The target was a type II toxin-antitoxin system RelE/ParE family toxin from Coriobacteriia, possibly a single domain of it.

Target sequence: MAEAQQEYRDIVGYLVSMSRSEQAARNFMEEFDKQVNLVAENPELYGLSRVPELAERGYRCAPMNNYIALYKVADGQIVVCRIVHKSRDYARLL

Starting minibinder sequence: MTLEQQLAKYKRKERIVTYMIDVYKRQKADAKEAEKKARKEGSPDALAAAVRYREQAKSNAASIKEVKAELKVVLKKKAAVEKALS

Backbone model:
Amino acid sequence: MAEAQQEYRDIVGYLVSMSRSEQAARNFMEEFDKQVNLVAENPELYGLSRVPELAERGYRCAPMNNYIALYKVADGQIVVCRIVHKSRDYARLL
Amino acid sequence: MTLEQQLAKYKRKERIVTYMIDVYKRQKADAKEAEKKARKEGSPDALAAAVRYREQAKSNAASIKEVKAELKVVLKKKAAVEKALS
């Protein structure tokens, strides 16, 4: 939750300033909105993470182009825990 | 595209544009604080950095103005679709 919110802000800020592309930032936000809506309607749309440590803890990965949203299903609702670049060793983040 | 689909589109644009304004506002504030700190330090390198921070703040201010204008258009279009659905 808090980590994912901060990561969302950091990614958008990075795309706006460092990439100098407002359009890339808008595309990221649209893809995030799309994925959140898809998994909210079908929480198990994506399988458990292919990373054993994350799978063991119930994490699932929603793809977002160059990023991954790590989420869990709690009480029939989704909780987005982390948003990280797909090349990162995100098993160490949790 | 149905009226309901159009409404959903403008609601999404409203959320995104509003968030963009907040991002630019935070970046402007950070640039102004960095300028202030650099001018207090006062070394030649710090003063050069202060000029760059001031330019960053100006760039963010211009972006805020542009995106706020876009938000006004989005809100107007959203209201028109809401009226058509009523």

Every structure and outcome described here was computed, and none was measured.

The first mutant was E70S. On the binder's second helix, E70 had formed a salt bridge with target R26 while lying near the like-charged target E22. Predicted binding was much weaker, and the start remained the working design. The mutant could not be placed reliably on the target, probably because a short, neutral serine could not replace the charge pair.

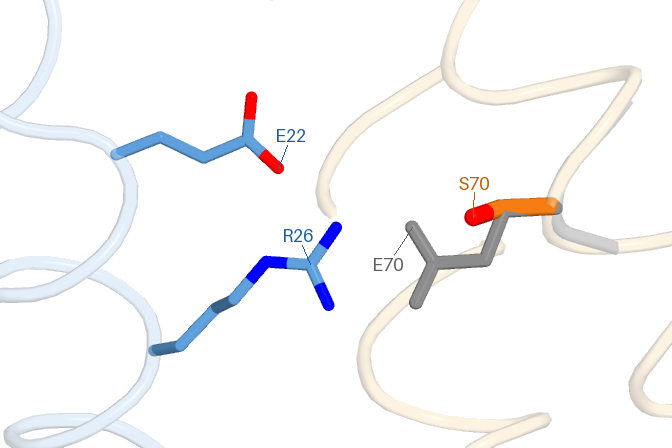
E70S laid onto the earlier pose near target E22 and R26, with the old side chain gray, the new one orange and target residues blue. Dashes in these pictures mark polar contacts in a single prediction; the description keeps to bonds found in a majority of the models.

V23E+E70K changed that same glutamate along with V23, which had grazed target V12 and G13 from the first helix. The pair was expected to reduce affinity greatly and was dropped. No dependable pose emerged. Lysine may have repelled target R26, and glutamate may have suited the nonpolar patch poorly, but the effects were not separated.

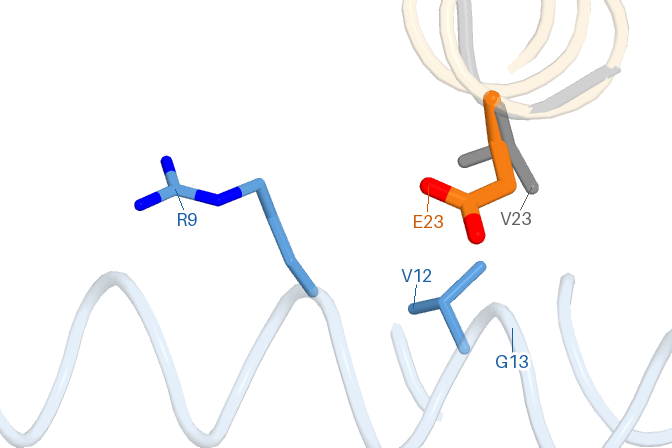
V23E laid onto the earlier pose, with target R9, V12 and G13.

In I16N+V67I, the original isoleucine had packed against target M29 and E30, and the valine had brushed target E22 and R26. Predicted binding was weaker, so neither edit was kept. The pose was uncertain. A polar asparagine beside target M29 was a plausible cause, though V67I could have contributed.

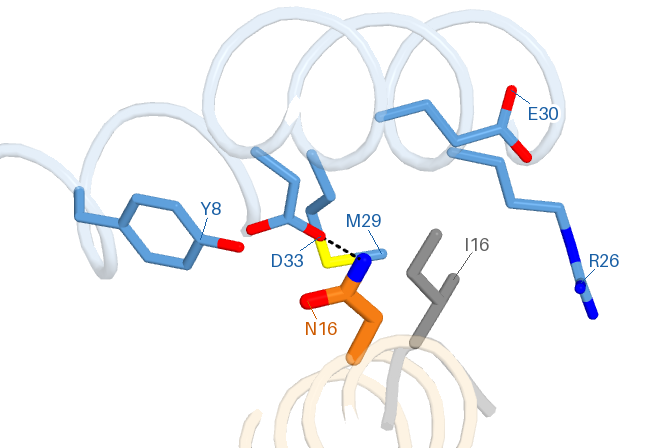
I16N with target Y8, R26, M29, E30 and D33.

I16L swapped the residue resting on target M29 and E30 for its isomer. This was expected to reduce affinity, and I16 stayed. The mutant had no well-defined placement. Since leucine is similarly hydrophobic, the site seemed to depend on isoleucine's shape as well.

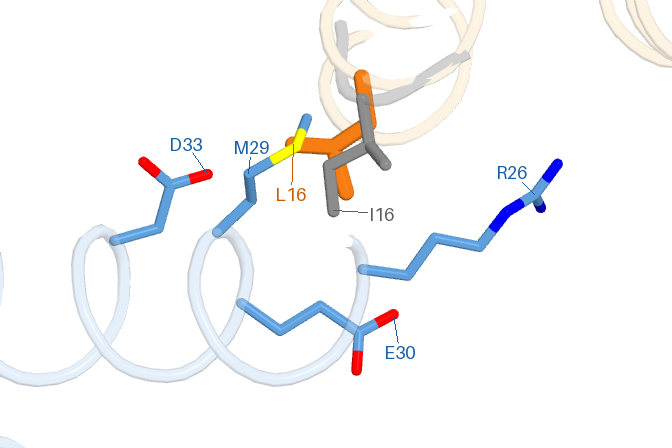
I16L with target R26, M29, E30 and D33.

V17A trimmed a first-helix valine that had only skimmed target R26. Predicted binding weakened, and the edit was set aside. No trustworthy pose was obtained, and so light an original contact did little to explain the result.

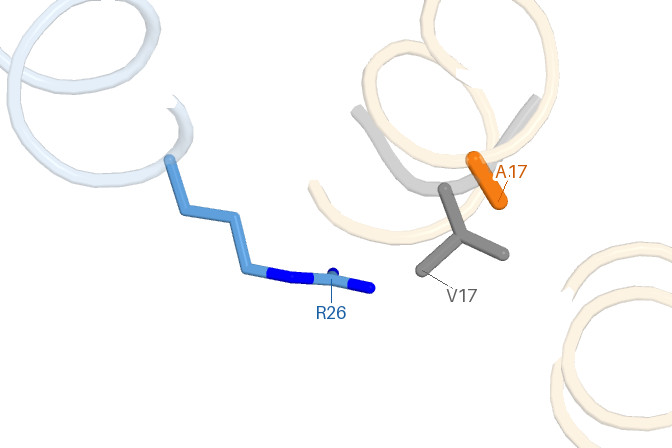
V17A beside target R26.

E70D shortened the side chain paired with target R26 while preserving its charge. The edit was expected to reduce affinity and was not retained. The binder's placement became uncertain, suggesting that the salt bridge needed glutamate's reach as well as its negative charge.

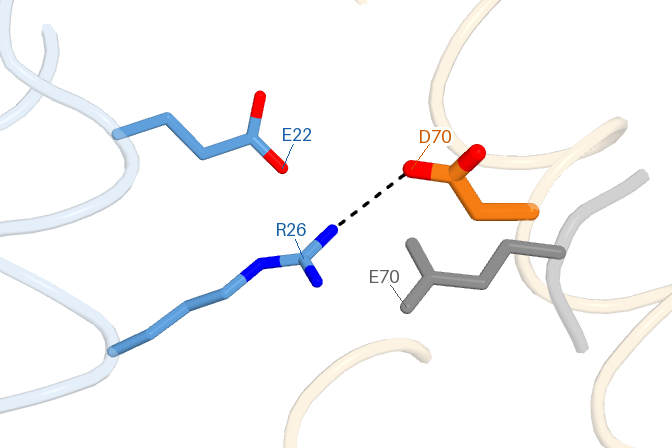
E70D with target E22 and R26.

E66R reversed the charge of a second-helix residue that had made no lasting target contact. Predicted binding was much stronger, and this mutant became the working design. Binder R66 formed a salt bridge with target E22, despite lying near the positive target R26. Elsewhere, the binder's own R26 no longer sat close to the like-charged target R9. The gain probably came from offering target E22 a complementary charge in place of another acid.

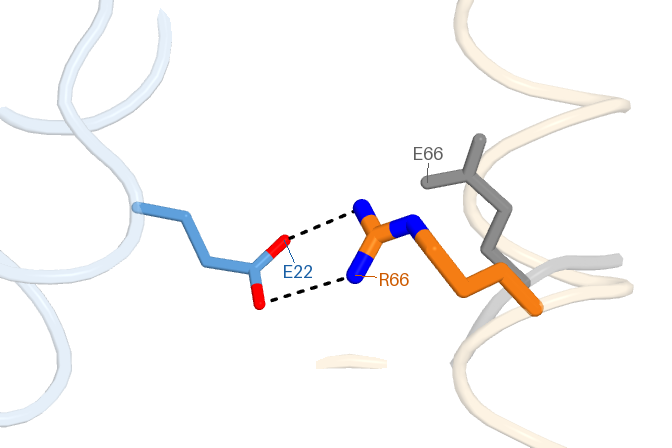
E66R beside target E22.

On this background, I16K+A49R replaced the isoleucine against target M29 and E30 and a second-helix alanine with no regular target partner. A large reduction in affinity was predicted, and both edits were discarded. The complex could not be modelled with confidence. Losing isoleucine's fit would agree with the earlier position 16 mutants, although A49R was not tested alone.

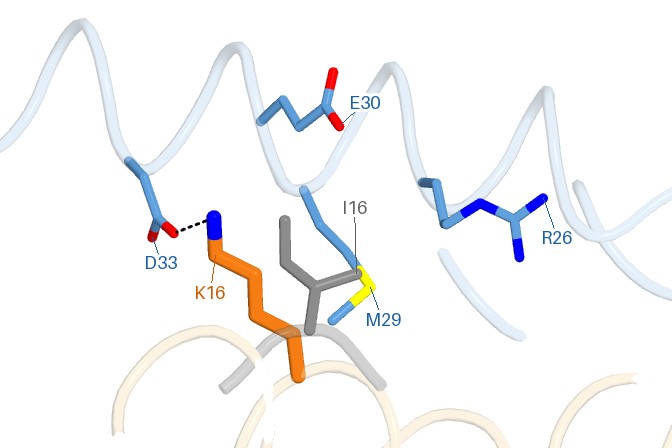
I16K with target R26, M29, E30 and D33.

V17Q put a longer, polar residue where valine had lightly met target R26. Predicted binding was weaker, so valine remained. Glutamine made the same faint contact, and binder M20 now also leaned on target R26. These contacts did not account for the loss.

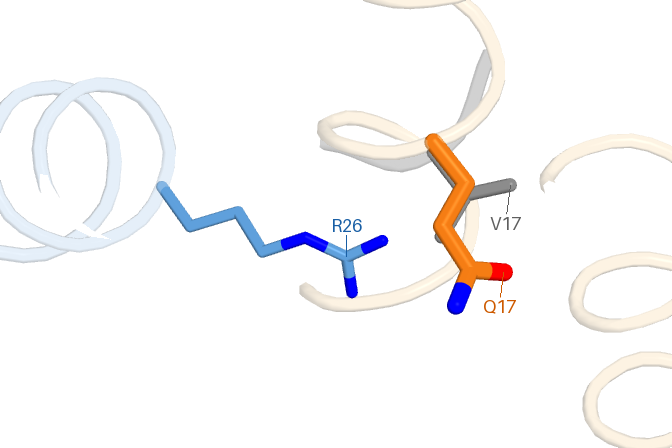
V17Q beside target R26.

E70R exchanged the acid that bridged to target R26, near target E22, for a base. It was expected to reduce affinity and was not adopted. The bridge gave way to a close approach of two positive charges, the likely source of the penalty. Binder M20 gained packing against target R26 and binder R66 was no longer close to that arginine, but apparently neither change compensated.

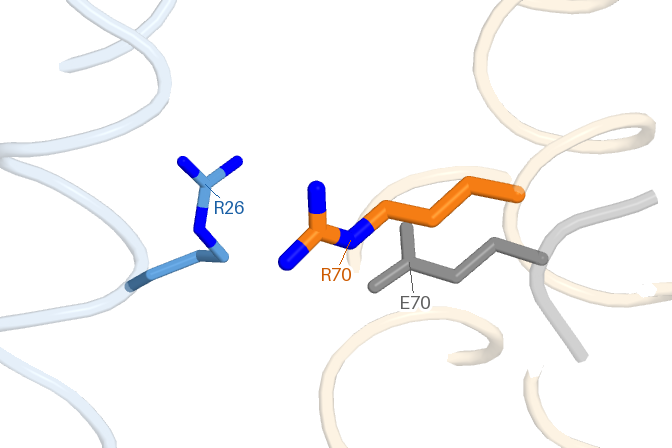
E70R beside target R26.

Y19W enlarged a first-helix aromatic that had lain against target Y8, V12 and M29. Binding was predicted to be weaker, leaving the working design unchanged. Tryptophan kept target Y8 and M29 and reached R9 but lost V12, while binder Y24 stopped packing against target E22. The larger ring system may have fitted this patch less well.

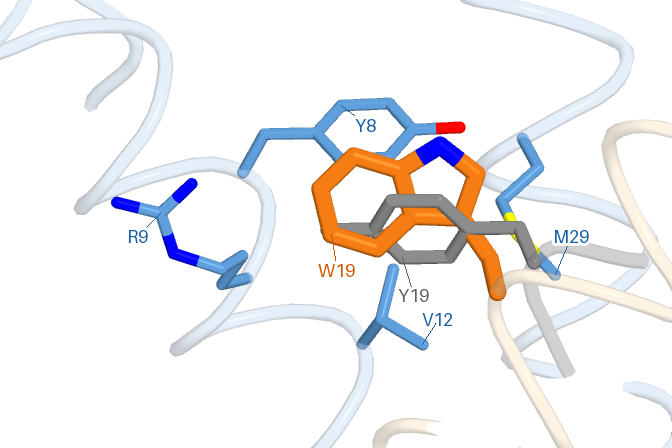
Y19W with target Y8, R9, V12 and M29.

R66Y+V67Y altered neighbors on the second helix. R66 had paired with target E22 near target R26, and V67 had grazed both. Predicted binding was far weaker, and the pair was rejected. No reliable pose remained. Removal of the salt bridge was a likely factor, perhaps compounded by the bulk of two rings.

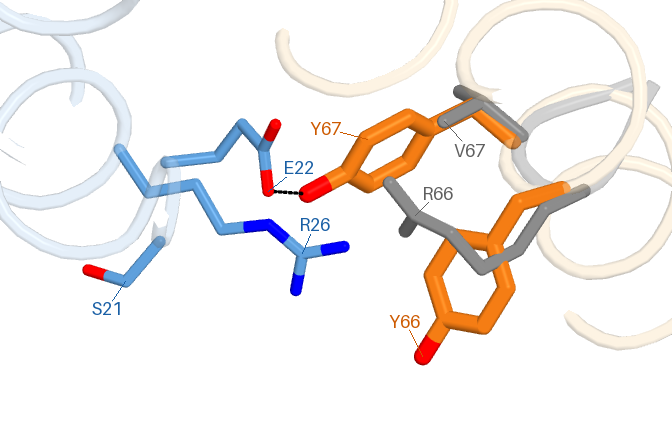
R66Y+V67Y with target S21, E22 and R26.

Q27S shortened a first-helix glutamine that had hydrogen-bonded to target S17 and the backbone of target G13. Predicted binding was essentially unchanged, and the working design kept Q27. Serine made no persistent target contact, so those hydrogen bonds seemed to add little, perhaps because water could satisfy the same groups.

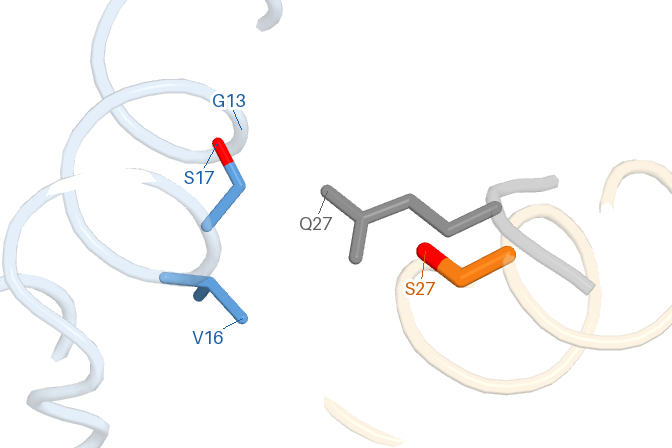
Q27S with target G13, V16 and S17.

Y19F+R26Q removed the hydroxyl from the ring against target Y8, V12 and M29 and neutralized binder R26, which by then had no stable target contact. The pair was expected to enhance affinity and joined E66R in the working design. F19 kept tyrosine's partners and added target R9, binder Q26 brushed that same arginine, and binder M20 packed against target R26. A more hydrophobic ring, less positive charge near target R9, or both could have been responsible.

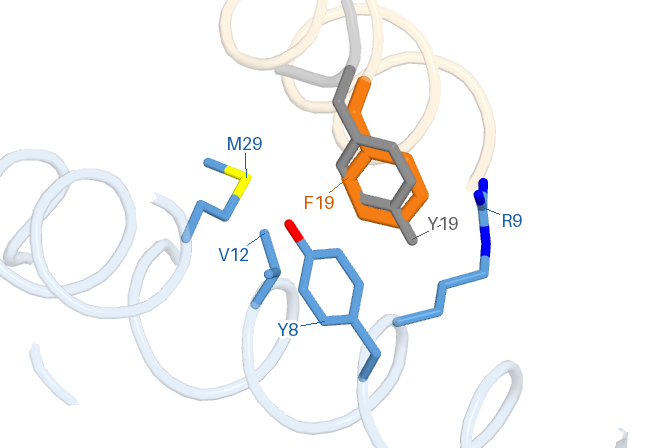
Y19F with target Y8, R9, V12 and M29.

M20L changed the first-helix methionine lying on target E22, R26 and M29. Predicted binding was stronger, and the edit was carried forward. Leucine touched the same residues, so the contacts alone gave no explanation. Its less flexible side chain may have filled the site at a smaller cost in lost motion.

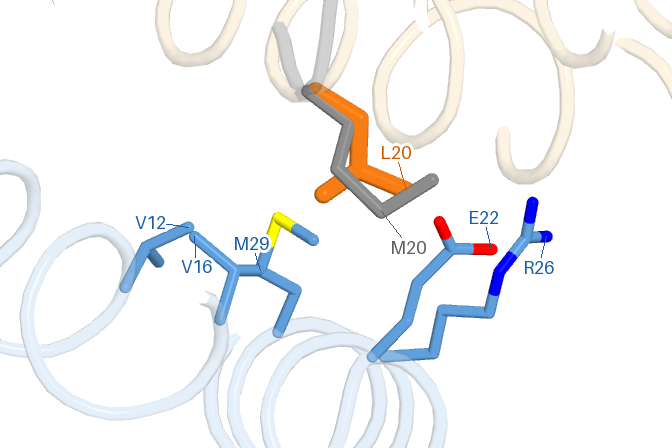
M20L with target V12, V16, E22, R26 and M29.

L20P+D22N replaced that leucine and binder D22, which had held target R9 through a salt bridge and a backbone hydrogen bond. The edits were expected to reduce affinity sharply and were dropped. The pose shifted, leaving P20 against target Y8 and N22 without a consistent partner. Binder R12, F19 and Y24 lost their packing against target D33, V12 and E22, respectively. Proline probably distorted the helix while asparagine removed a charge pair, though their shares were unknown.

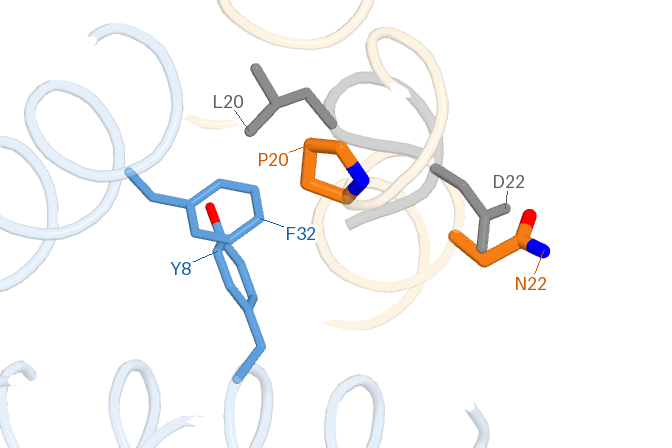
L20P+D22N with target Y8 and F32, the old binder laid onto the new pose.

In V23Q+Q27Y, the valine had packed against target V12 and the glutamine had hydrogen-bonded to the backbone of target G13. Predicted binding was weaker, and the working design stood. Q23 only skimmed target R9, Y27 lightly met target V12, G13 and V16, and binder D22 lost its salt bridge to target R9. Together the edits seemed to trade close contacts for glancing ones.

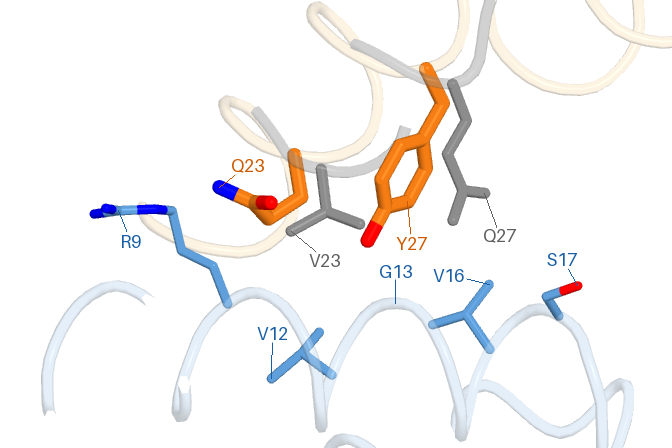
V23Q+Q27Y with target R9, V12, G13, V16 and S17.

L20I moved the branch point of the side chain resting on target E22, R26 and M29. A reduction in affinity was expected, so leucine stayed. Isoleucine retained target R26 and M29 but lost E22. Branching next to the backbone may have kept it from spanning the site as leucine and methionine had.

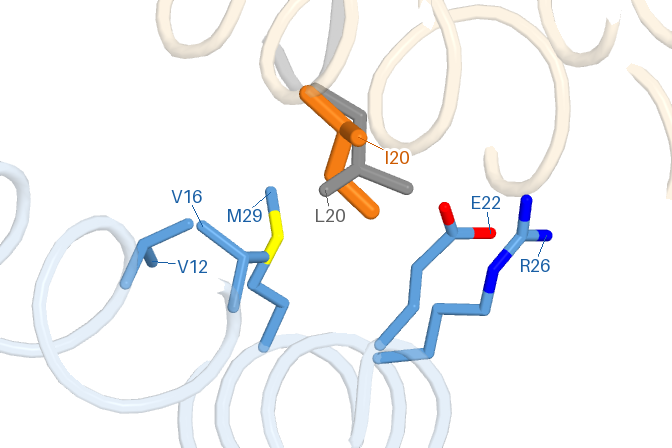
L20I with target V12, V16, E22, R26 and M29.

V23F+E70W placed aromatics where valine had met target V12 and glutamate had paired with target R26. Predicted binding was much weaker, and neither edit was kept. F23 spread over target V12, G13 and V16, and W70 lay against target R26 with no salt bridge. Binder L20 and Y24 lost their packing against target R26 and E22, respectively, and binder Q27 lost its hydrogen bond to target G13. The missing charge pair and disturbed neighbors probably outweighed the new packing.

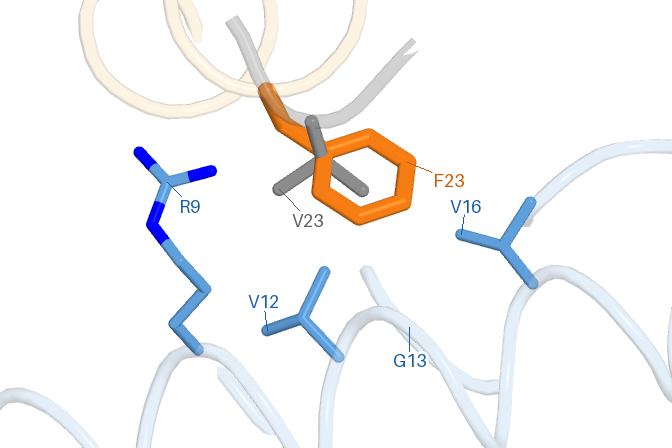
V23F with target R9, V12, G13 and V16.

The best design overall carried Y19F+M20L+R26Q+E66R. Its predicted binding was much stronger than that of the start, and its interface was modelled with confidence.

Final sequence: MTLEQQLAKYKRKERIVTFLIDVYKQQKADAKEAEKKARKEGSPDALAAAVRYREQAKSNAASIKRVKAELKVVLKKKAAVEKALS

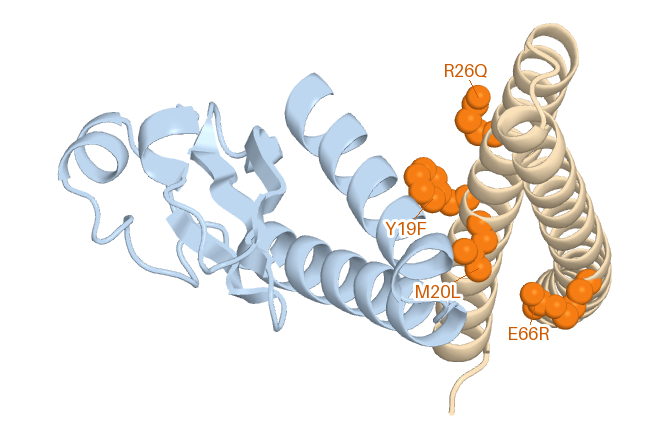
The whole final complex, with the target pale blue, the binder pale orange and side chains that differ from the start as orange spheres.

Against this helical face of the target, the predictions favored a closely fitted hydrophobic strip on the binder's first helix. I16, F19 and L20 gathered around target M29, with V23 against target V12 and Y24 against target V16 and E22. Shape appeared to matter: isoleucine was preferred at binder position 16, leucine at 20, and a single aromatic ring at 19, where phenylalanine did best in company with a neutral Q26.

Around that strip they favored complementary charges, especially binder R66 for target E22 and a full-length glutamate at 70 for target R26. Binder R15 and D22 added salt bridges to target D33 and R9, respectively, while the hydrogen bonding of binder Q27 appeared dispensable. The predictions argued against shortening or reversing the binder's acid at 70, placing tryptophan at 19, or replacing V17 with alanine or glutamine. On the evidence of paired edits only, they also disfavored polar residues at 16 and 23, proline at 20, and bulky aromatics at 23, 66, 67 and 70.